# Nanobody changes against the exodeoxyribonuclease VII small subunit

The target is the exodeoxyribonuclease VII small subunit from Bacteroidota.

Target sequence: MPRLKEIGIFMDAQQVEALSYSQALQALDDIVAQLEEGKVDFDSIKPLVQEADLLLRHCQALLTGTQHDVDTIAAQWKVLLEGEPEQAD

Starting nanobody, numbered sequentially along the chain: QVQLVESGGGLVQPGGSLRLSCAASGFTFSSYAMGWFRQDPGKEREFVAALSRSGVITAYADSVKGRFTISRDNAKNTLYLQMNNPKPEDTAVYYCARYRGPKPGRSASDVAYWGQGTQVTVSS

Predicted complex (target, then binder):
Amino acid sequence: MPRLKEIGIFMDAQQVEALSYSQALQALDDIVAQLEEGKVDFDSIKPLVQEADLLLRHCQALLTGTQHDVDTIAAQWKVLLEGEPEQAD
Amino acid sequence: QVQLVESGGGLVQPGGSLRLSCAASGFTFSSYAMGWFRQDPGKEREFVAALSRSGVITAYADSVKGRFTISRDNAKNTLYLQMNNPKPEDTAVYYCARYRGPKPGRSASDVAYWGQGTQVTVSS
């Protein structure tokens, strides 16, 4: 009984979560290009969109984390640079 | 005209290693998924490994996972298969395959163009 794994090649959530931002963007670009060809087998559209959604969500999570880390560093730099501004008049 | 030329086949001992190459020409190599299939005489071509145009989306046949590594160099228009720890069961003609689009598939029917094949023989 050959089933889903013999229909196509798709990453699951665990595989997606292991990707760097750059890798996730490259994989997403591969999927978008496949959909744009307009010759995608109809039964492949849903799993392709689902794979793209996983990748997009992963990219968003990585961006949110990076912004948080940058904000944290900026706050630390602000404290360092202003650490002893005790000259308030 | 699309051309796929395999090289690097030959005789290898079990536990050794061999690297197959596929030189591609006649199309924009970086736009397409590529793969390797193999065939014993009188049988259908069997999926070995494939990767998307970027190389990020990959798959391997269960029989070669952990032993074979597929890779590509888009600057050199070349596809590779690194065969580590080959077994006598890996003896076959290996074919370079270009898919119809940027993502690969496991079926030979997903392949648009085939190379001529290179013999790999794993002995003793």
């Amino acid at each position: 009984m050959p089933r889903l794994k013999e229909i196509g090649i798709f990453m699951d959530a665990q595989q997606v979560e292991a990707l760097s931002y750059s890798q996730a963007l490259q994989a997403l670009d591969d999927i978008v290009a496949q959909l744009e060809e307009g010759k995608v087998d109809f039964d492949s559209i849903k799993p392709l969109v689902q794979e793209a959604d996983l990748l997009l969500r992963h990219c968003q999570a990585l961006l949110t984390g990076t912004q948080h880390d940058v904000d944290t560093i900026a706050a630390q730099w602000k404290v360092l640079l202003e650490g002893e501004p005790e000259q308030a008049d | 005209q699309v051309q796929l030329v395999e090289s690097g086949g030959g005789l290898v001992q079990p536990g050794g290693s061999l690297r197959l190459s596929c030189a591609a020409s006649g199309f924009t190599f970086s736009s397409y998924a590529m793969g390797w299939f193999r065939q014993d005489p009188g049988k259908e071509r069997e999926f070995v490994a494939a990767l998307s145009r970027s190389g990020v989306i990959t798959a391997y046949a269960d029989s070669v996972k952990g032993r074979f590594t597929i890779s590509r160099d888009n600057a050199k228009n070349t596809l590779y298969l690194q065969m580590n720890n080959p077994k006598p069961e890996d003896t076959a003609v290996y074919y370079c395959a270009r898919y119809r689009g940027p993502k690969p598939g496991r079926s030979a029917s997903d392949v648009a163009y085939w190379g001529q094949g290179t013999q790999v023989t794993v002995s003793s």

All structures and binding changes here are computed predictions, not laboratory measurements.

## R53→L/K103→H

Problem: The binder's R53, in CDR2, forms salt bridges with target D29 and D30. Its K103, in CDR3, pairs with target E51, touches I31 and L48, and hydrogen-bonds with Q34 and the I9 backbone. Is R53→L/K103→H predicted to bind better, worse or the same as the starting design, our first running best?

Solution: Far worse, and the start is kept. The mutant cannot be placed reliably on the target. Losing positive charges that face acidic residues is a plausible cause, though neither change can be blamed separately.

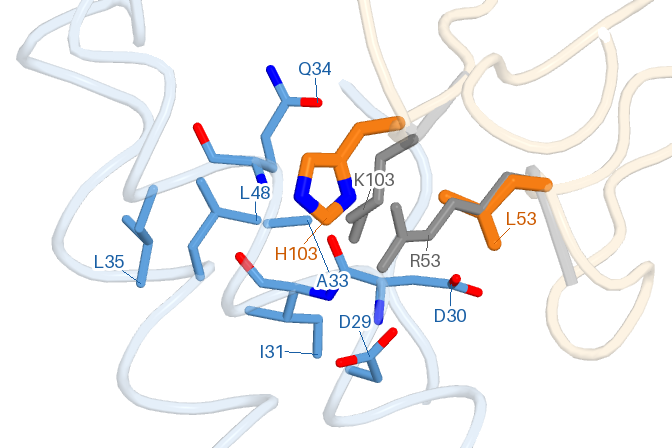
R53→L/K103→H is laid onto the earlier pose near target D29, D30 and Q34, with old side chains gray, new ones orange and target residues blue. Each close-up shows one of several predicted models, with close polar atoms joined by dashes; some don't hold up in repeat predictions, and the text doesn't count them.

## S52→D

Problem: The binder's S52, in CDR2, sits against target D30 and hydrogen-bonds to it. What would you anticipate for binding with S52→D?

Solution: A large predicted decline, so serine stays. No convincing complex emerges. Aspartate probably replaces a hydrogen-bond donor with a negative charge that repels D30.

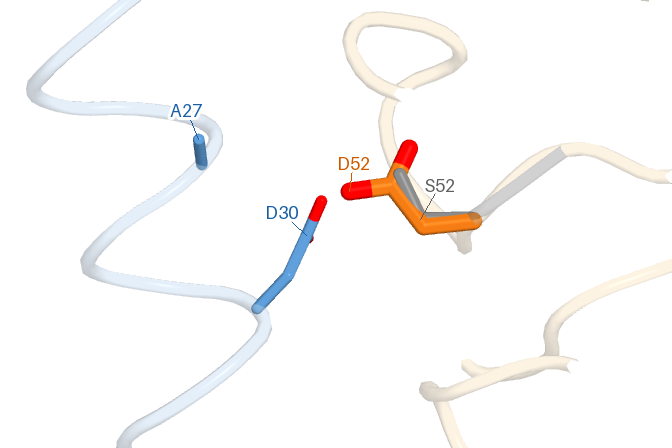
S52→D is laid onto the earlier pose beside target A27 and D30.

## R53→K

Problem: The binder's R53 bridges to target D29 and D30, both on a helix. Does R53→K retain less predicted affinity than the running best?

Solution: No, it holds more and becomes the running best. K53 keeps the salt bridge to D29 and simply rests against D30, while the backbone of binder S54 gains a hydrogen bond to D30. The slimmer lysine may let the loop settle more closely while preserving its charge.

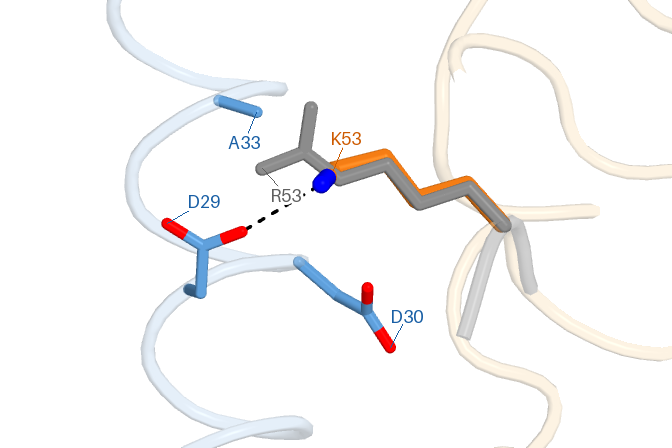
R53→K is shown with target D29, D30 and A33.

## K103→F

Problem: The binder's K103 lies along target I31, Q34 and L48, with polar links that include E51 and the I9 backbone. How would binding shift with K103→F?

Solution: It is predicted to weaken, so the change is not carried forward here. F103 touches target F10, I31, Q34 and L48 and keeps its backbone hydrogen bond to Q34, while binder I57 reaches target I31. The links to E51 and I9 disappear, and in this setting the new nonpolar contacts apparently fail to repay that loss.

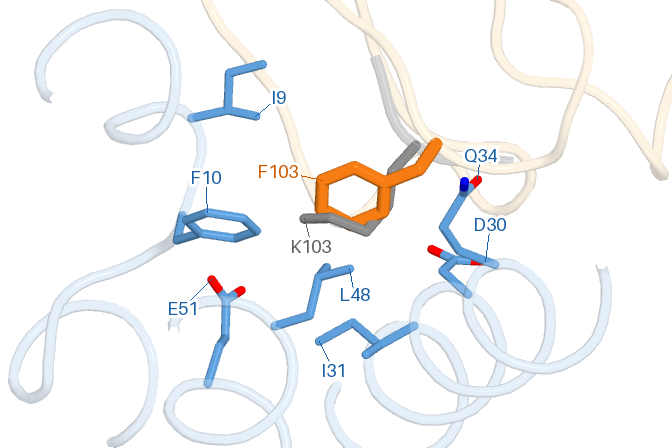
K103→F is shown among target I9, F10, I31, Q34, L48 and E51.

## S54→L/G105→L

Problem: The binder's S54 touches target Q26 and hydrogen-bonds to D30 through both side chain and backbone. Its G105, in CDR3, only grazes target I9. With S54→L/G105→L, is binding tightened or loosened?

Solution: Greatly loosened, by the look of the prediction, and both changes are dropped. The binding arrangement becomes uncertain. Leucine cannot supply serine's hydroxyl, and replacing glycine may strain CDR3, so either could be responsible.

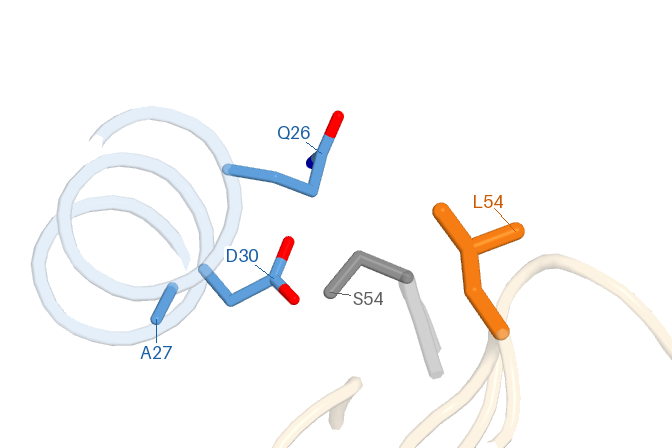
S54→L is shown near target Q26, A27 and D30.

## I57→V/T58→W

Problem: In CDR2, the binder's I57 rests on target M11 and A27, while its T58 just brushes target I9. How does I57→V/T58→W compare with the running best in predicted affinity?

Solution: It falls far short and is set aside, with no dependable placement on the target. Valine may leave a gap, or the bulky tryptophan may crowd the loop around target I9. This mutant cannot distinguish the two.

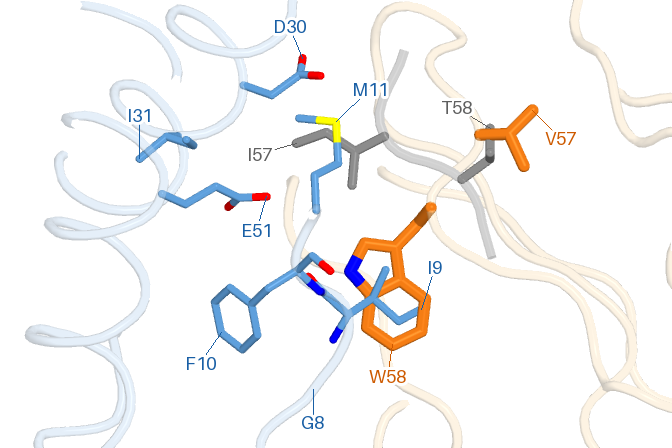
I57→V/T58→W is laid onto the earlier pose near target I9, F10 and M11.

## I57→M/K103→F

Problem: The binder's I57 contacts target M11 and A27, and its K103 spans target I9, I31, Q34, L48 and E51. Is I57→M/K103→F predicted to be better, worse or the same as the running best?

Solution: Far better, and both changes enter the running best. M57 leaves target M11 and lies against I9, F10, A27 and E51. F103 nestles among target L4, I9, D30, I31, Q34 and L48. Elsewhere, binder K53 reaches target A33, binder P102 reaches E37, and binder R106 trades contact with I9 for a hydrogen bond to the I7 backbone.

Since K103→F alone is unfavorable, its value seems to depend on position 57. Flexible methionine may fill space beside E51 and let the ring seat differently. I57→M is not tried alone, so its separate contribution is unknown.

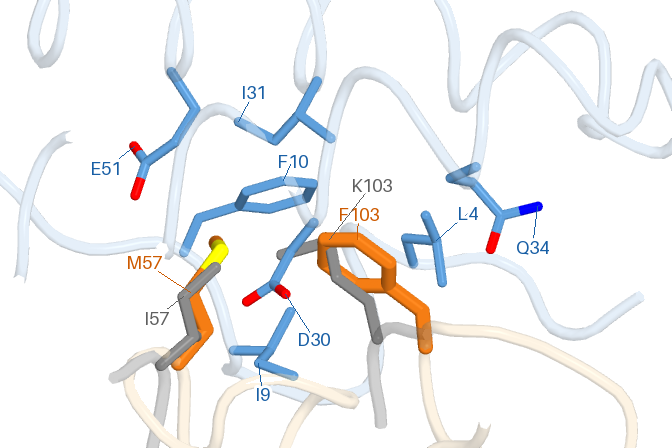
I57→M/K103→F is shown with target L4, I9, F10, I31, Q34 and E51.

## P102→L

Problem: The binder's P102, in CDR3, lies against the target helix at A33, Q34 and E37. What outcome for binding would you expect from P102→L?

Solution: A steep predicted decline, so proline remains. L102 keeps those neighbors and adds a backbone hydrogen bond to E37, but the binder shifts. Its F103 now reaches target V40 and S44, and its M57 exchanges target F10 for I31. Binder K53 loses A33, and binder S54 loses its backbone bond to D30. Proline may hold the loop in a shape that suits the whole interface.

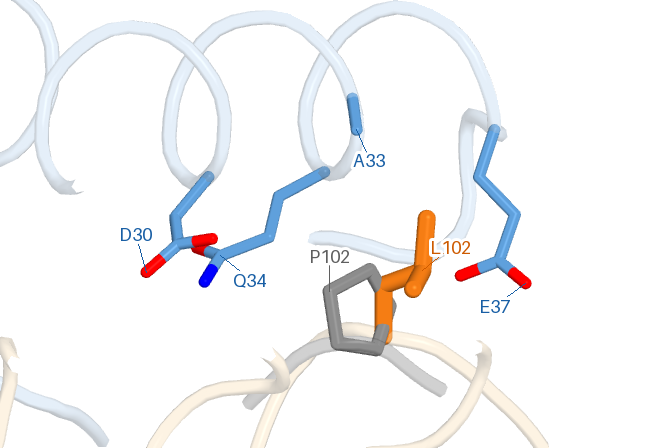
P102→L is shown beside target A33, Q34 and E37.

## M57→H

Problem: The binder's M57 touches target I9, F10, A27 and E51. Does M57→H retain less predicted affinity than the running best?

Solution: No, it retains about the same, and methionine is kept. H57 touches target I9, M11 and A27 and hydrogen-bonds to D30 and E51, while binder F103 loses target L48. The new polar bonds may offset the lost nonpolar contact at a site that offers both kinds of partner.

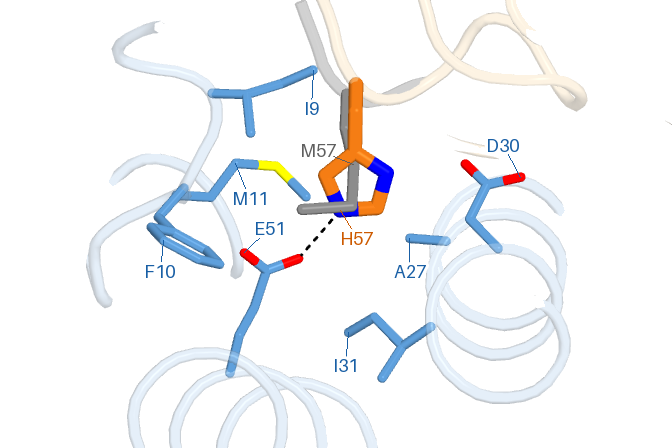
M57→H is shown among target I9, M11, A27, D30 and E51.

## P102→I

Problem: The binder's P102 meets target A33, Q34 and E37, just ahead of binder F103. How would binding shift with P102→I?

Solution: It is predicted to weaken sharply, and the change is discarded. No reliable complex is obtained. Isoleucine is nonpolar too, but it lacks the ring that restricts proline's backbone, which again suggests that loop shape matters.

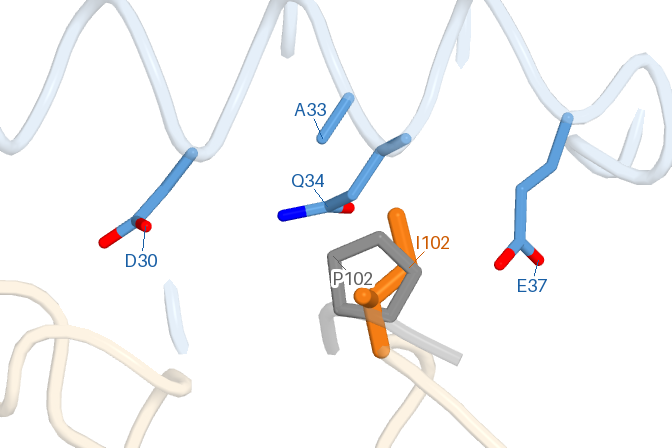
P102→I is shown near target D30, A33, Q34 and E37.

## P102→G

Problem: P102→G removes the binder side chain facing target A33, Q34 and E37. Is binding tightened or loosened?

Solution: Much loosened, according to the prediction, so P102 stays. The mutant's position on the target is unresolved. With smaller and larger replacements both faring badly, excess bulk cannot be the whole explanation, and proline's rigidity is the likelier requirement.

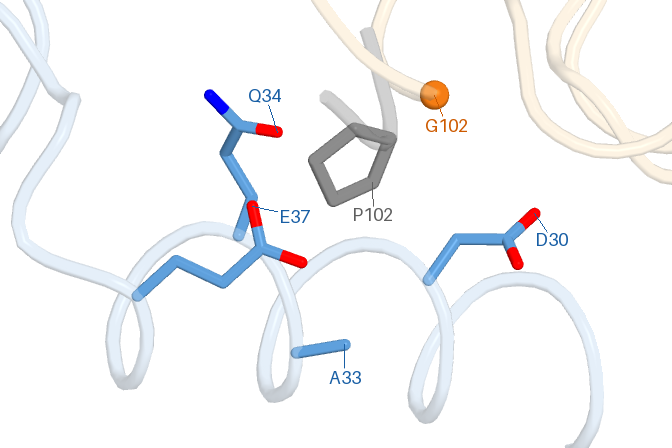
P102→G is shown facing target A33, Q34 and E37.

## R106→P

Problem: The binder's R106, in CDR3, touches target I7 and hydrogen-bonds to its backbone. How does R106→P compare with the running best in predicted affinity?

Solution: It outperforms the running best and takes its place. P106 rests against target R3 and E6, and binder framework residue F47 gains contact with target I7. Proline may steady the loop, and it removes a positive charge near R3. Together these effects could outweigh the lost hydrogen bond.

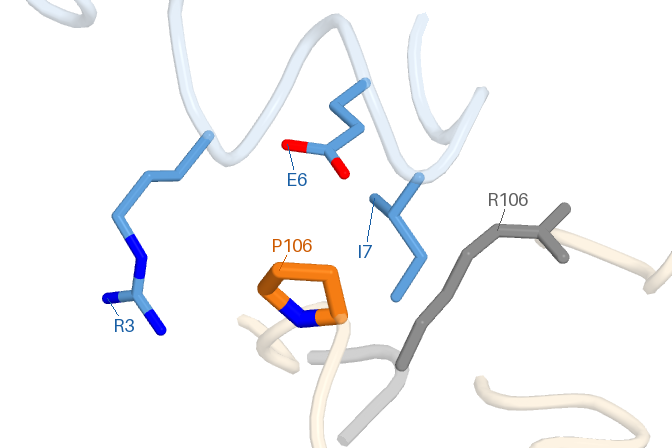
R106→P is shown with target R3, E6 and I7.

## K53→H

Problem: The binder's K53 forms a salt bridge with target D29 and touches D30 and A33. Is K53→H predicted to be better, worse or the same as the running best?

Solution: Far worse, and lysine is retained. No trustworthy binding arrangement appears. Histidine is shorter and mostly uncharged at neutral pH, so it probably cannot sustain the salt bridge that both lysine and arginine make.

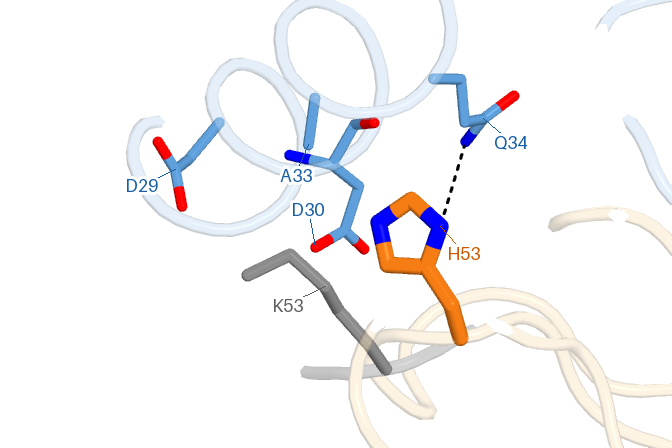
K53→H is shown beside target D29, D30 and A33.

## S52→P/S54→H

Problem: The binder's S52 and S54 both hydrogen-bond to target D30, and S54 also touches Q26. What would you anticipate for binding with S52→P/S54→H?

Solution: A large predicted decline, and both serines stay. The mutant finds no well-defined place on the target. Proline cannot donate a hydrogen bond and histidine may be too bulky, so the network around D30 probably breaks, although the blame cannot be divided.

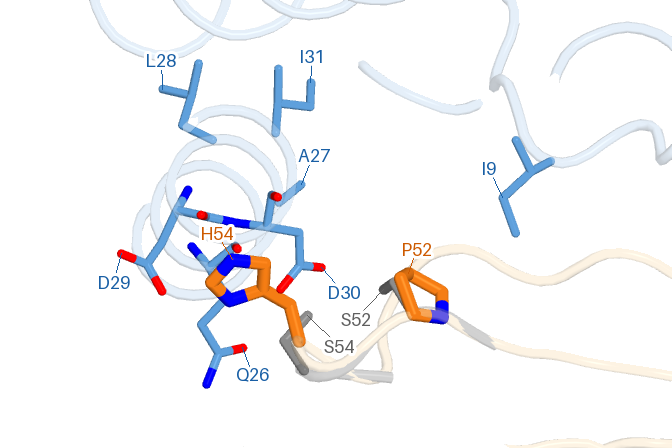
S52→P/S54→H is laid onto the earlier pose near target Q26, A27, D29 and D30.

## D110→A

Problem: The binder's D110, in CDR3, forms a salt bridge with target R3. Does D110→A retain less predicted affinity than the running best?

Solution: Yes, it retains less, so aspartate is kept. A110 makes no lasting contact with the target, and binder P106 exchanges target R3 for P2. The salt bridge probably helps secure the target's N-terminal end.

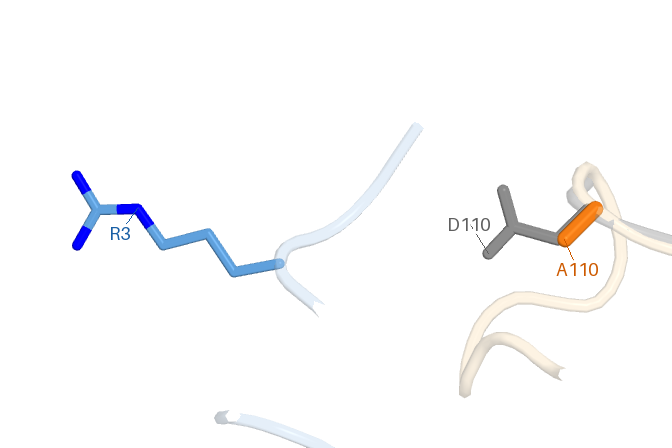
D110→A is shown with target R3.

## F103→L/P106→E

Problem: The binder's F103 contacts target L4, I9, D30, I31, Q34 and L48, while its P106 touches target R3 and E6. How would binding shift with F103→L/P106→E?

Solution: It is predicted to weaken greatly, and neither change is adopted. L103 keeps target L4, D30 and Q34 but loses I9, I31 and L48, and E106 touches I7 instead of R3 and E6. Binder M57 also loses target E51, and binder D110 loses its salt bridge to R3. Leucine may underfill the pocket, and glutamate may loosen the loop or repel E6, but their effects are not separated.

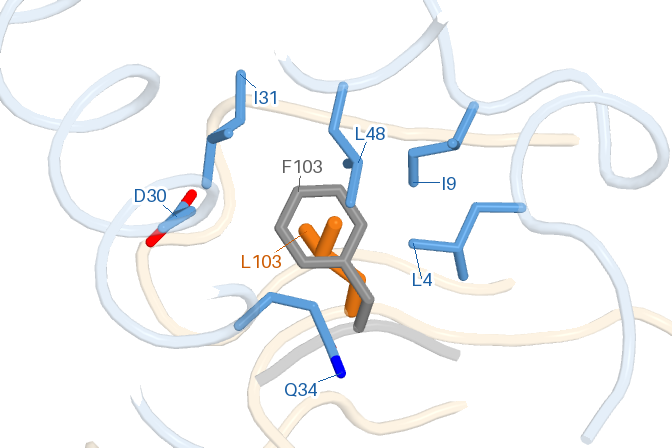
F103→L is shown among target L4, I9, I31, Q34 and L48.

## The final design and what the target wants

The best design overall carries R53→K/I57→M/K103→F/R106→P. It is predicted to bind far better than the start, with a confidently modelled interface.

Final sequence: QVQLVESGGGLVQPGGSLRLSCAASGFTFSSYAMGWFRQDPGKEREFVAALSKSGVMTAYADSVKGRFTISRDNAKNTLYLQMNNPKPEDTAVYYCARYRGPFPGPSASDVAYWGQGTQVTVSS

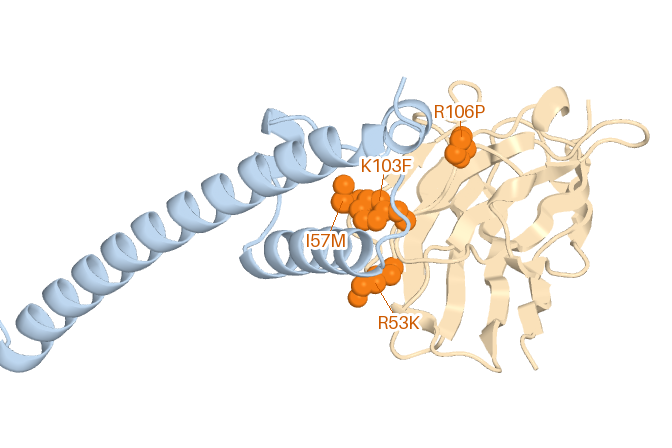
The whole final complex shows the target in pale blue and the binder in pale orange, with side chains that differ from the start as orange spheres.

At the target's acidic D29 and D30, the predictions favor small hydrogen-bond donors at binder positions 52 and 54, flanking a long, positive side chain at 53. Lysine does better there than arginine.

Around target I9 and I31, they favor binder F103 together with M57, or about equally with H57, but not with I57. Binder F47, V56, A59 and P104 supply further nonpolar contact, although none is varied here.

In CDR3, they favor proline at 102 against target A33, Q34 and E37, proline at 106 against R3 and E6, and an acidic side chain at 110 to pair with R3.

They argue against a negative charge at 52, histidine at 53, alanine at 110, and leucine, isoleucine or glycine at 102. Bulky residues at 54, 58 and 105, valine at 57, leucine at 103 and glutamate at 106 also warrant caution, though each appears only alongside another change.